How does a small protein hold on to a surface that is oily in one place and acidic in the next? That is the problem posed by this site on a DUF3887 domain-containing protein from Planktothricoides. Its strands offer greasy valine, leucine and isoleucine side chains, but acidic and amide side chains sit among them. A binder has to cover the first kind without leaving the second kind poorly matched.

Target sequence: MKTSISLCLFGSLVFGTAIPAYAQAYSDVAYPEILAQSQTSEAIAQELIRLMAEGDFETAATKYDAEQKVTAENLEAEWSKFIQQNGDFKQQVEIRENLGNAVVITCEFEKQTIDLIVVLNEANEVISLNLPEN

Starting binder sequence: SNNLYFAHVPKSVIRLGVDLVKWFRKNKFLYSKEEIMDIVEETADKYGLSDEEREVVVRLMRLMVDNSQ

Computed backbone of the complex, before any changes:
Amino acid sequence: MKTSISLCLFGSLVFGTAIPAYAQAYSDVAYPEILAQSQTSEAIAQELIRLMAEGDFETAATKYDAEQKVTAENLEAEWSKFIQQNGDFKQQVEIRENLGNAVVITCEFEKQTIDLIVVLNEANEVISLNLPEN
Amino acid sequence: SNNLYFAHVPKSVIRLGVDLVKWFRKNKFLYSKEEIMDIVEETADKYGLSDEEREVVVRLMRLMVDNSQ
Repeated sequence: MKTSISLCLFGSLVFGTAIPAYAQAYSDVAYPEILAQSQTSEAIAQELIRLMAEGDFETAATKYDAEQKVTAENLEAEWSKFIQQNGDFKQQVEIRENLGNAVVITCEFEKQTIDLIVVLNEANEVISLNLPEN
Repeated sequence: SNNLYFAHVPKSVIRLGVDLVKWFRKNKFLYSKEEIMDIVEETADKYGLSDEEREVVVRLMRLMVDNSQ
């Protein structure tokens, strides 16, 4: 589980009908918090992996830089092959590394735990999701 | 858990890393892993990266090379 989860909740900030307390802070709601470069890249990488694991390849494809010409069909084919080799996805375990625009996320699958790598461009669009073979 | 971060990576370093990843994906079948990393190191030297900037780019490319077969 993500150890800083209290800060990493990826969700919508709901503006309540309550008053001034609402204008005060977003500290108890993880969103919108001040997003550093690394927090933004982590959120995008985690969302991409979640979308893949949920089978929402159409939405996953929209996260890619258009120049990559990635389609939902491409993503589905690659993910299915990866799952066939490693068993069903179980969970994201931790963010192992963050290089600013590249995030290494340790993920648990039925057969083994595998590090997935997501690389983003300067516009925070995905240019690579690396699914290692073996 | 806070993982290893290179927070505040300059955009120019990000752009170089992205360009190297794109180059790698087009050209990986032409070079051995060692040759690719030599090219990456030479490119980092040519761009005069600081030690930290160089480590970001080199680590990124090592991750890509090691995970692409």

The binder is a three-helix miniprotein of 69 residues. At the start, its Arg15 and Arg59 form salt bridges with the target's Glu122 and Glu97, while its Val18, Val21 and Leu63 cover oily patches around the target's Ile127 and Ile117. Its first loop runs along the target's Ile95 to Gly100.

Every structure and every outcome here is computed; nothing has been measured, so a "better" binder is only one predicted to be better. Each trial starts from the best design so far, called the baseline. A variant predicted to beat it becomes the new baseline, and any other is set aside.

## Trial 1: Tyr5 to Phe

With respect to the target, is the baseline predicted to improve when Tyr5 to Phe is made in the first loop? No, the prediction is a step backward. In the baseline, the binder's Tyr5 hydrogen-bonds to the target's Glu42 and rests against its Asn98. Phe keeps the ring but has no hydroxyl, and the model finds no placement for it that can be trusted. The likely cost is a polar partner for Glu42.

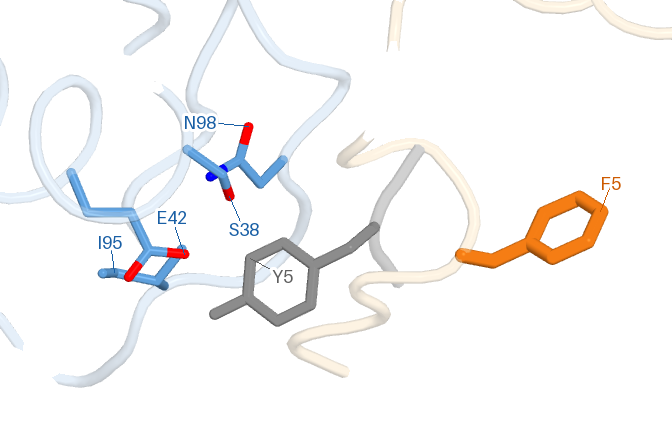
Tyr5 to Phe, with the old side chain in gray, the new one in orange and the target's Ser38, Glu42, Ile95 and Asn98 in blue. Dashes in these pictures mark polar contacts in a single prediction; the text goes by what most predictions agree on, which may be fewer bonds.

## Trial 2: Arg25 to Ala

How would you characterise the predicted binding outcome of Arg25 to Ala, on the binder's first helix? Impaired binding. Arg25 hydrogen-bonds to the target's Gln68 and to the backbone of its Ile127. The variant has no reliable pose, but Ala's short, nonpolar side chain can make neither bond, which probably accounts for the loss.

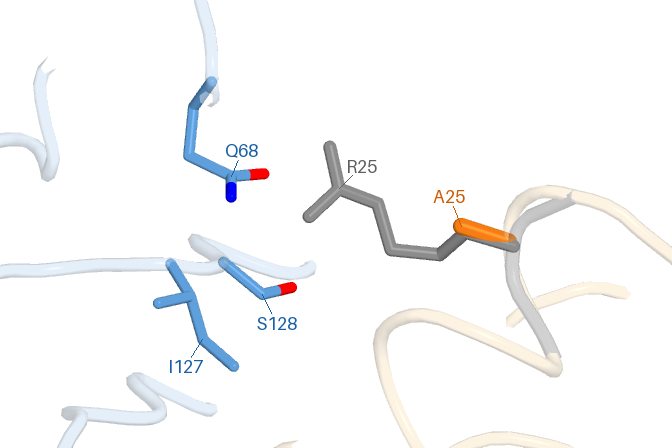
Arg25 to Ala, laid onto the earlier design's pose, near the target's Gln68, Ile127 and Ser128.

## Trial 3: Asn3, Arg15 and Leu60

Does a variant with Asn3 to Ala, Arg15 to Ala and Leu60 to Tyr outperform the baseline in predicted binding? No, it underperforms by a wide margin. In the baseline, loop residue Asn3 bonds to the backbone of the target's Ile95, and Arg15 on the first helix pairs with Glu122. Leu60, on the third helix, only grazes Leu99, Ala102 and Val119. No dependable pose shows what replaces these contacts. Losing the positive charge opposite Glu122 may well hurt, but the three replacements came together and cannot be judged singly.

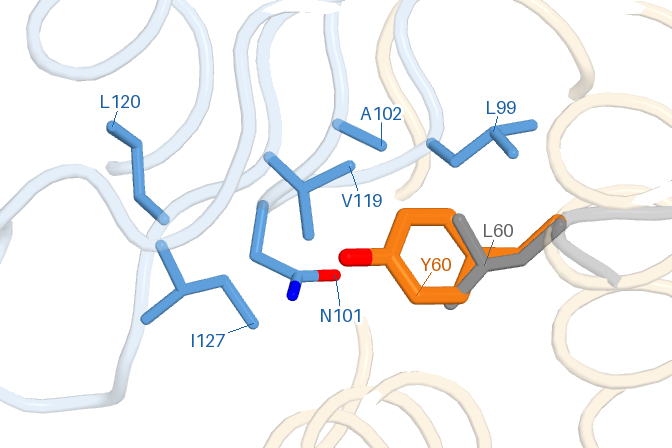
Leu60 to Tyr, laid onto the earlier design's pose, near the target's Leu99, Asn101, Ala102, Val119, Leu120 and Ile127.

## Trial 4: Val18, Arg25 and Val56

Is there any predicted binding penalty from combining Val18 to Thr, Arg25 to Gln and Val56 to Phe? None; it's a bonus, and this variant becomes the baseline. On the first helix, Thr18 keeps Val18's contacts with the target's Asn121 and Ile127. Gln25 gives up both of Arg25's hydrogen bonds and only brushes Ser128. On the third helix, Val56 grazed Leu99, whereas Phe56 rests on Asn101.

The binder also shifts, and Asn3 and Asn67 lose their packing on Arg96 and Pro132. The larger surface of Phe56 may help, though the trial does not separate it from its companions.

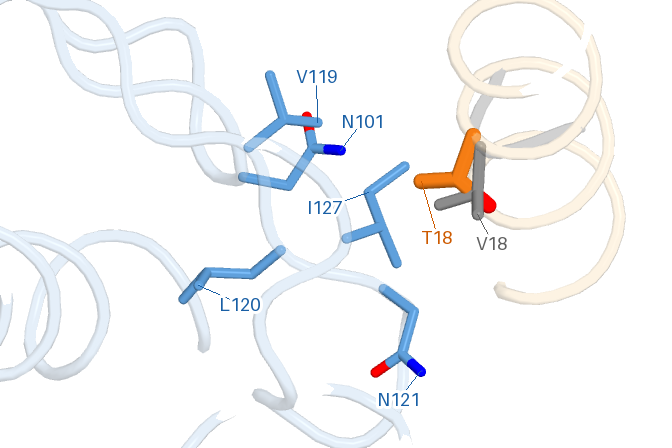
Val18 to Thr, with the old binder laid onto the new pose, near the target's Asn101, Val119, Leu120, Asn121 and Ile127.

## Trial 5: Ala7, Leu63 and Met64

What do Ala7 to Ile, Leu63 to Ile and Met64 to Gln together do to the predicted interaction with the target? They loosen it severely. In the baseline, Ala7 in the loop skims Tyr31 and Ile34. On the third helix, Leu63 covers Leu99 and Val104, while Met64 lies on Val119 and Asn130. The variant yields no pose worth reading. One plausible cost is Gln's polar side chain where Met met the oily Val119, but any of the three could be to blame.

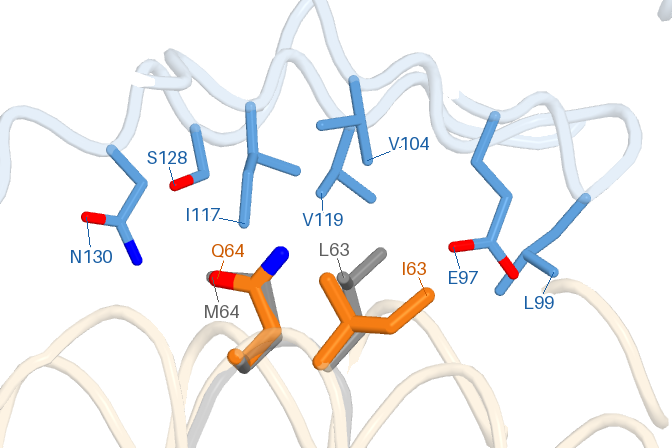
Met64 to Gln and Leu63 to Ile, laid onto the earlier design's pose, near the target's Glu97, Leu99, Val104, Ile117, Val119, Ser128 and Asn130.

## Trial 6: Thr18 and Lys22

Are Thr18 to Gln and Lys22 to Ser, both on the first helix, predicted to improve on the baseline? No, they are a large step backward. Thr18 packs against the target's Asn121 and Ile127. Lys22 forms a salt bridge with Asp65 and also lies along Ile127. The new arrangement cannot be placed with confidence. Ser carries no charge, so it cannot replace that salt bridge, and this may be part of the loss. The share due to Gln18 remains unknown.

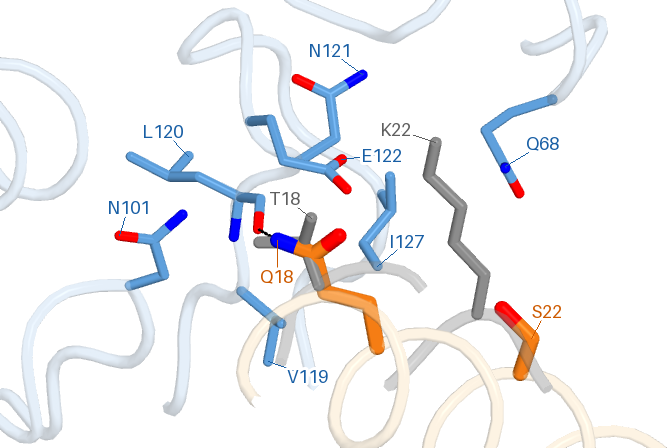
Thr18 to Gln and Lys22 to Ser, near the target's Gln68, Asn101, Val119, Leu120, Asn121, Glu122 and Ile127.

## Trial 7: Arg15 to Asp

What is the predicted binding outcome when Arg15 to Asp is made alone? Severely impaired binding. Arg15 sits on the first helix, against the target's Glu122. Asp reverses its charge, and no trustworthy pose emerges. Two negative charges near each other should repel, which is the likeliest reading. Since nothing else changes here, the loss belongs to this position.

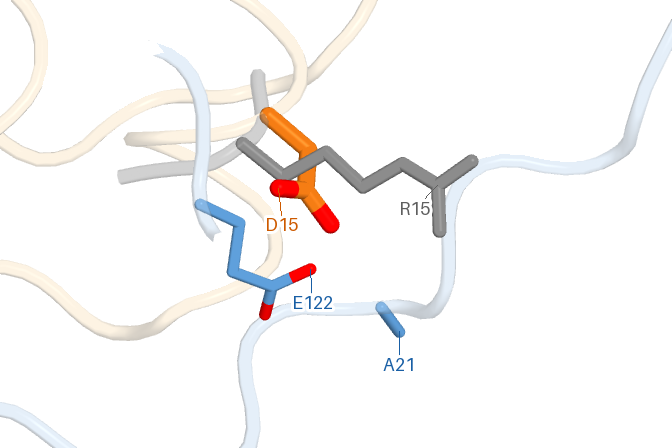
Arg15 to Asp, near the target's Ala21 and Glu122.

## Trial 8: Tyr31, Gly48 and Arg59

Does the variant with Tyr31 to Arg, Gly48 to Leu and Arg59 to Phe outperform the baseline in predicted binding? No, it underperforms. The binder's residues 31 and 48 lie in loops and have no steady contact with the target before or after. On the third helix, Arg59 forms a salt bridge with Glu97, while Phe59 rests on Leu99 instead. The binder shifts, and Val21 gains contact with Val119. Perhaps the added oily contact does not repay the lost charge pairing, although the loop replacements could also matter.

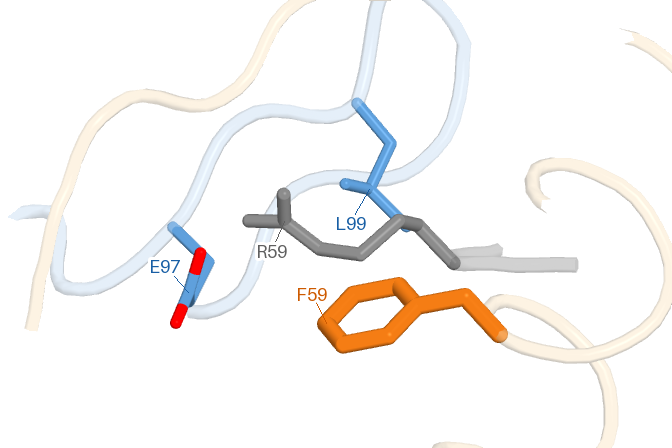
Arg59 to Phe, near the target's Glu97 and Leu99.

## Trial 9: Lys11, Tyr31 and Asn67

Is there a predicted binding penalty from Lys11 to Gln, Tyr31 to Lys and Asn67 to Ser? Yes, a heavy one. Lys11, on the first helix, lies against the target's Glu122, and Asn67, on the third, against Ile117. Tyr31 has no steady contact. The variant's own contacts cannot be read reliably. Gln11 is neutral, so Glu122 loses a nearby positive charge, a plausible cost that this mixed trial cannot isolate.

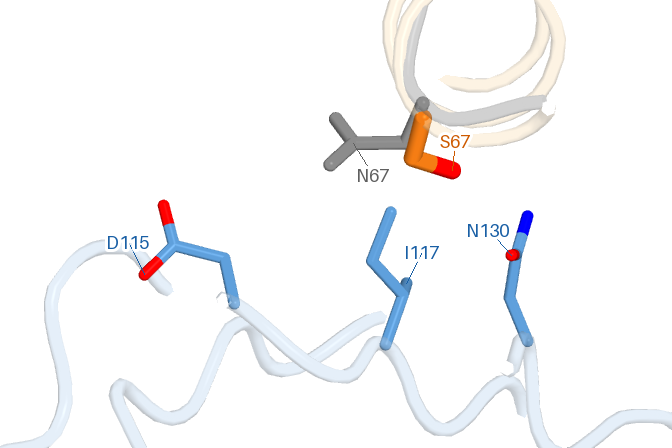
Asn67 to Ser, laid onto the earlier design's pose, near the target's Asp115, Ile117 and Asn130.

## Trial 10: Val9 to Ile

What does Val9 to Ile, in the binder's first loop, do to the predicted interaction with the target? It tightens it, and Ile9 joins the baseline. Val9 merely grazes the target's Glu33 and Ile34. With Ile9 the binder settles differently, and the backbones of Ile9 and the target's Tyr31 share a hydrogen bond.

Elsewhere, Ile14 now packs against Tyr31, and Arg15 against Tyr22 and Tyr26, while Gln69 leaves Glu133. The gain seems to come with the new placement, but the contacts do not show why so small a change brings it about.

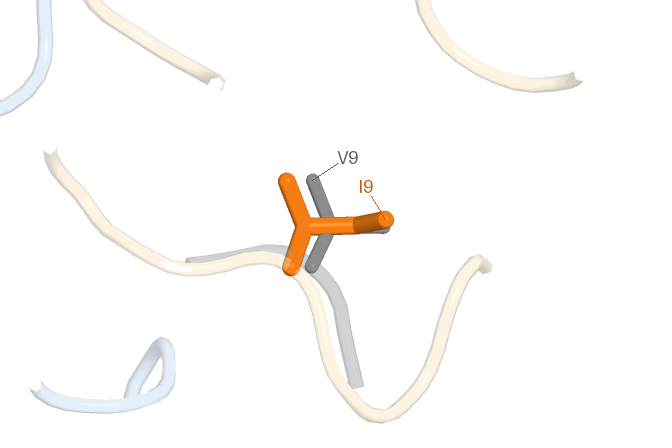
Val9 to Ile, where no target residue is close enough to be drawn.

## Trial 11: Lys11 to Ile

Is Lys11 to Ile, made alone, predicted to be an improvement on the baseline? No, it is a large step backward. Lys11 lies beside the target's Glu122, and its backbone shares a hydrogen bond with that of Val29. No convincing pose appears for Ile11. An oily side chain offers nothing to an acid's charge, which probably explains much of the loss.

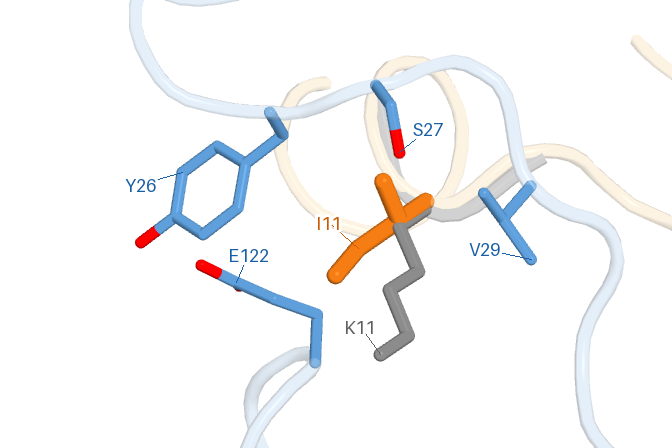
Lys11 to Ile, laid onto the earlier design's pose, near the target's Tyr26, Ser27, Val29 and Glu122.

## Trial 12: Ile9, Ile14 and Asp38

How does predicted binding respond to Ile9 to Phe, Ile14 to Tyr and Asp38 to Glu? It is badly impaired. Ile9 has its backbone bond with the target's Tyr31. Ile14, on the first helix, packs on Tyr31, Asn101 and Glu122. Asp38, on the second helix, has no steady contact. The model offers no clear view of the new side chains. The two aromatic rings may be too bulky for places that hold Ile, but the trial cannot say which replacement does the harm.

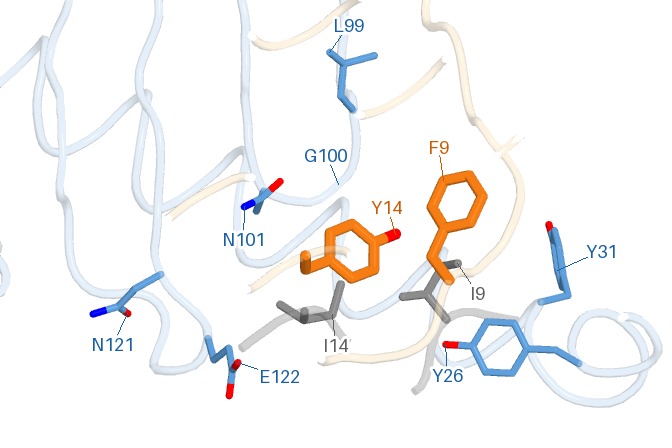
Ile14 to Tyr and Ile9 to Phe, near the target's Tyr26, Tyr31, Leu99, Gly100, Asn101, Asn121 and Glu122.

## Trial 13: Asp19 and Gln69

Does the variant with Asp19 to Glu and Gln69 to Met outperform the baseline in predicted binding? Yes, it outperforms, and both replacements are carried forward. On the first helix, Asp19 hydrogen-bonds to the target's Tyr22 and packs on it, whereas the longer Glu19 lies against Phe15. Residue 69, at the binder's end, has no steady contact either way.

On the third helix, Met64 gains Ile117, Asn67 bonds to the backbone of Asp115, and Ser68 bonds to Asn130. In exchange, Lys22 loses its salt bridge with Asp65, and Leu60 its packing on Val119. The added contacts fit the better prediction, but they do not reveal which replacement matters.

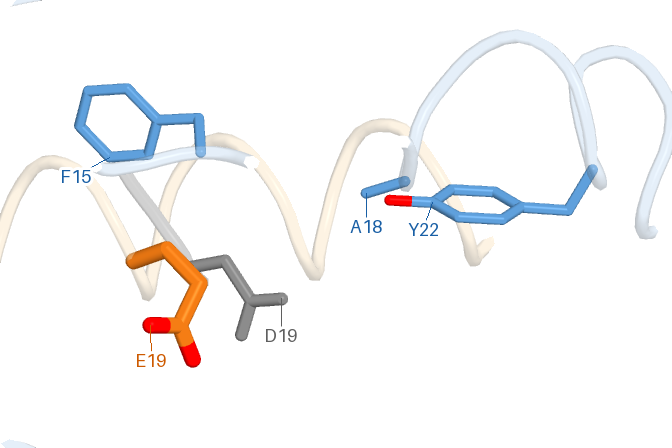
Asp19 to Glu, near the target's Phe15, Ala18 and Tyr22.

## Trial 14: Ser12 to Ile

Is there any predicted binding penalty from Ser12 to Ile, on the first helix? Yes, a severe one. Ser12 packs on the target's Tyr22, and its backbone hydrogen-bonds to the same residue. Ile12 only skims Phe15 and Thr17. The binder moves: Leu60 regains Val119, but Leu20 leaves Phe15 and Tyr47 leaves Ile19. Ile is much larger than Ser, so crowding is the likely cause.

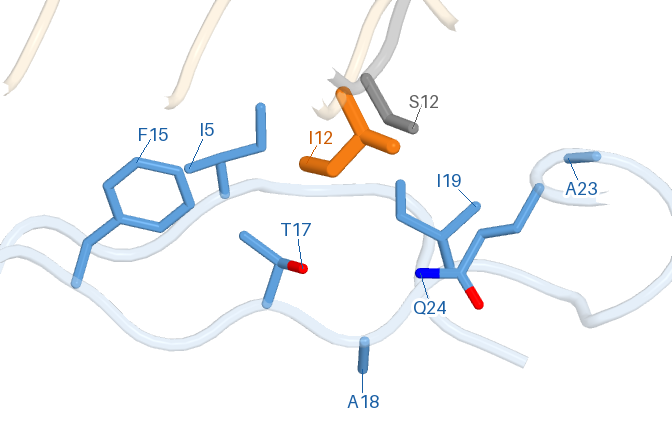
Ser12 to Ile, near the target's Ile5, Phe15, Thr17, Ala18, Ile19, Ala23 and Gln24.

## Trial 15: Leu16 and Asn27

What do Leu16 to Phe and Asn27 to Asp do to the predicted interaction? They loosen it greatly. Both residues are on the first helix. Leu16 packs on the target's Phe15 and Ile19, while Asn27 has no steady contact. The variant's pose is too uncertain to interpret. Phe may be too bulky for Leu's place, though Asp27 cannot be cleared of blame.

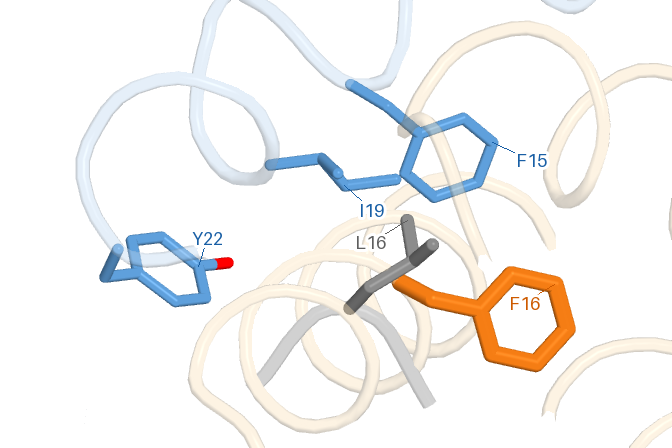
Leu16 to Phe, laid onto the earlier design's pose, near the target's Phe15, Ile19 and Tyr22.

## Trial 16: Asn3 and Leu16

Are Asn3 to Arg and Leu16 to Trp together predicted to improve on the baseline? No, they are a step backward. Arg3 gains a salt bridge with the target's Glu42, where Asn3 only brushed Asn98. Trp16 swaps Leu16's contacts with Phe15 and Ile19 for one with Leu9.

The binder shifts too. His8 reaches Tyr22 and Tyr26, and Trp23 reaches Ile5, but Glu19 and Leu20 leave Phe15, and Met64 leaves Ile117. The bulk of Trp may force this shift, and the new salt bridge does not make up for it in the prediction.

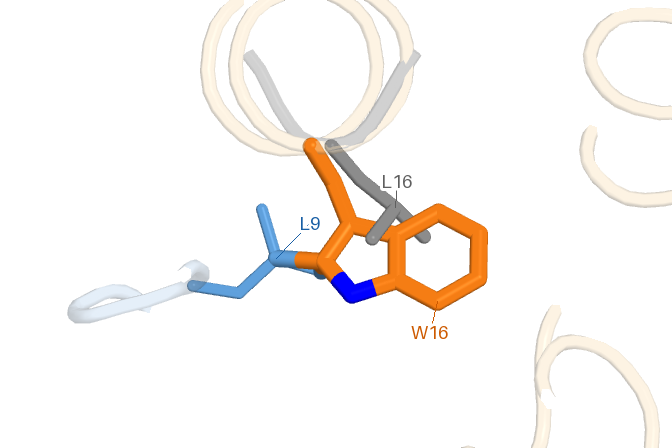
Leu16 to Trp, with the old binder laid onto the new pose, near the target's Leu9.

## Trial 17: Leu4 and Ile14

How would you characterise the predicted outcome of Leu4 to Phe with Ile14 to Leu? Severely impaired binding. Leu4, in the loop, has no steady contact, and neither does Phe4. Ile14 packs on the target's Asn101 and Glu122, while Leu14 keeps only Asn101. As the binder shifts, Lys11 leaves Glu122, Leu16 leaves Phe15 and Thr18 leaves Asn121. Ile and Leu are equally oily and the same size, so simple chemistry does not explain so large a drop.

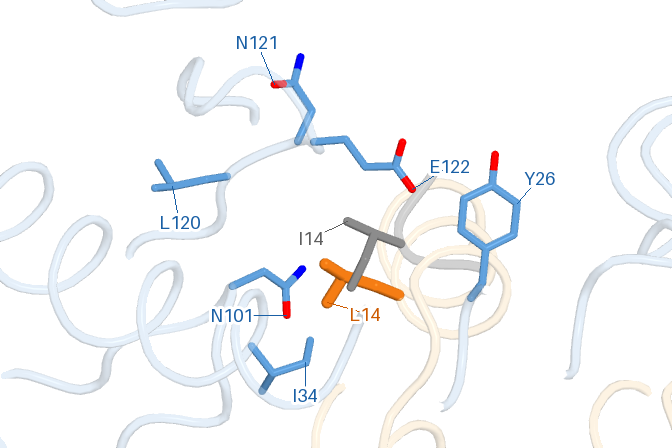
Ile14 to Leu, near the target's Tyr26, Ile34, Asn101, Leu120, Asn121 and Glu122.

## The design that stands

The overall best is the baseline set in trial 13. It carries Val9 to Ile, Val18 to Thr, Asp19 to Glu, Arg25 to Gln, Val56 to Phe and Gln69 to Met, and it is predicted to bind far better than the starting design.

Final binder sequence: SNNLYFAHIPKSVIRLGTELVKWFQKNKFLYSKEEIMDIVEETADKYGLSDEEREFVVRLMRLMVDNSM

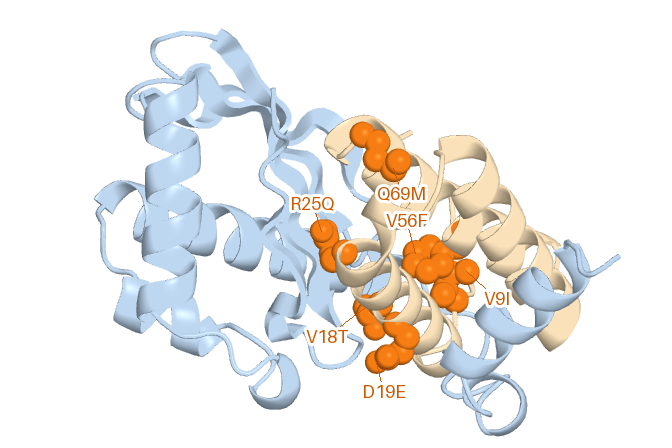
The whole final complex, with the target in pale blue, the binder in pale orange and the side chains that differ from the start as orange spheres.

## What this target wants from a binder

The predictions favor positive charge opposite the target's acids. Lys11 and Arg15 serve Glu122, and the single replacements Lys11 to Ile and Arg15 to Asp are both predicted to be very costly. Arg59 pairs with Glu97, and its loss to Phe coincides with a worse prediction, though in mixed company.

They also favor compact side chains along the first helix. Ser12 should stay small, since Ile alone does great predicted harm there. Leu16 covers Phe15 and Ile19, and Ile14 covers Asn101 and Glu122. Every replacement tried at these two positions fares worse, but always alongside another. In the loop, Ile9 is favored over Val, while Tyr5 does better with its hydroxyl than without it.

On the third helix, Leu63 and Met64 cover oily strand residues, Phe56 rests on Asn101, and Asn67 and Ser68 hydrogen-bond to the strands. The evidence for each of these is shared with other replacements. Position 25 seems to want a polar side chain: Ala alone is worse than Arg, while Gln appears in a better combination and, in the final model, bonds to Ser128 and Asn130.

What to avoid, then, is removing or reversing charge beside Glu122, adding bulk at position 12, and, more tentatively, placing large aromatics at positions 14 and 16.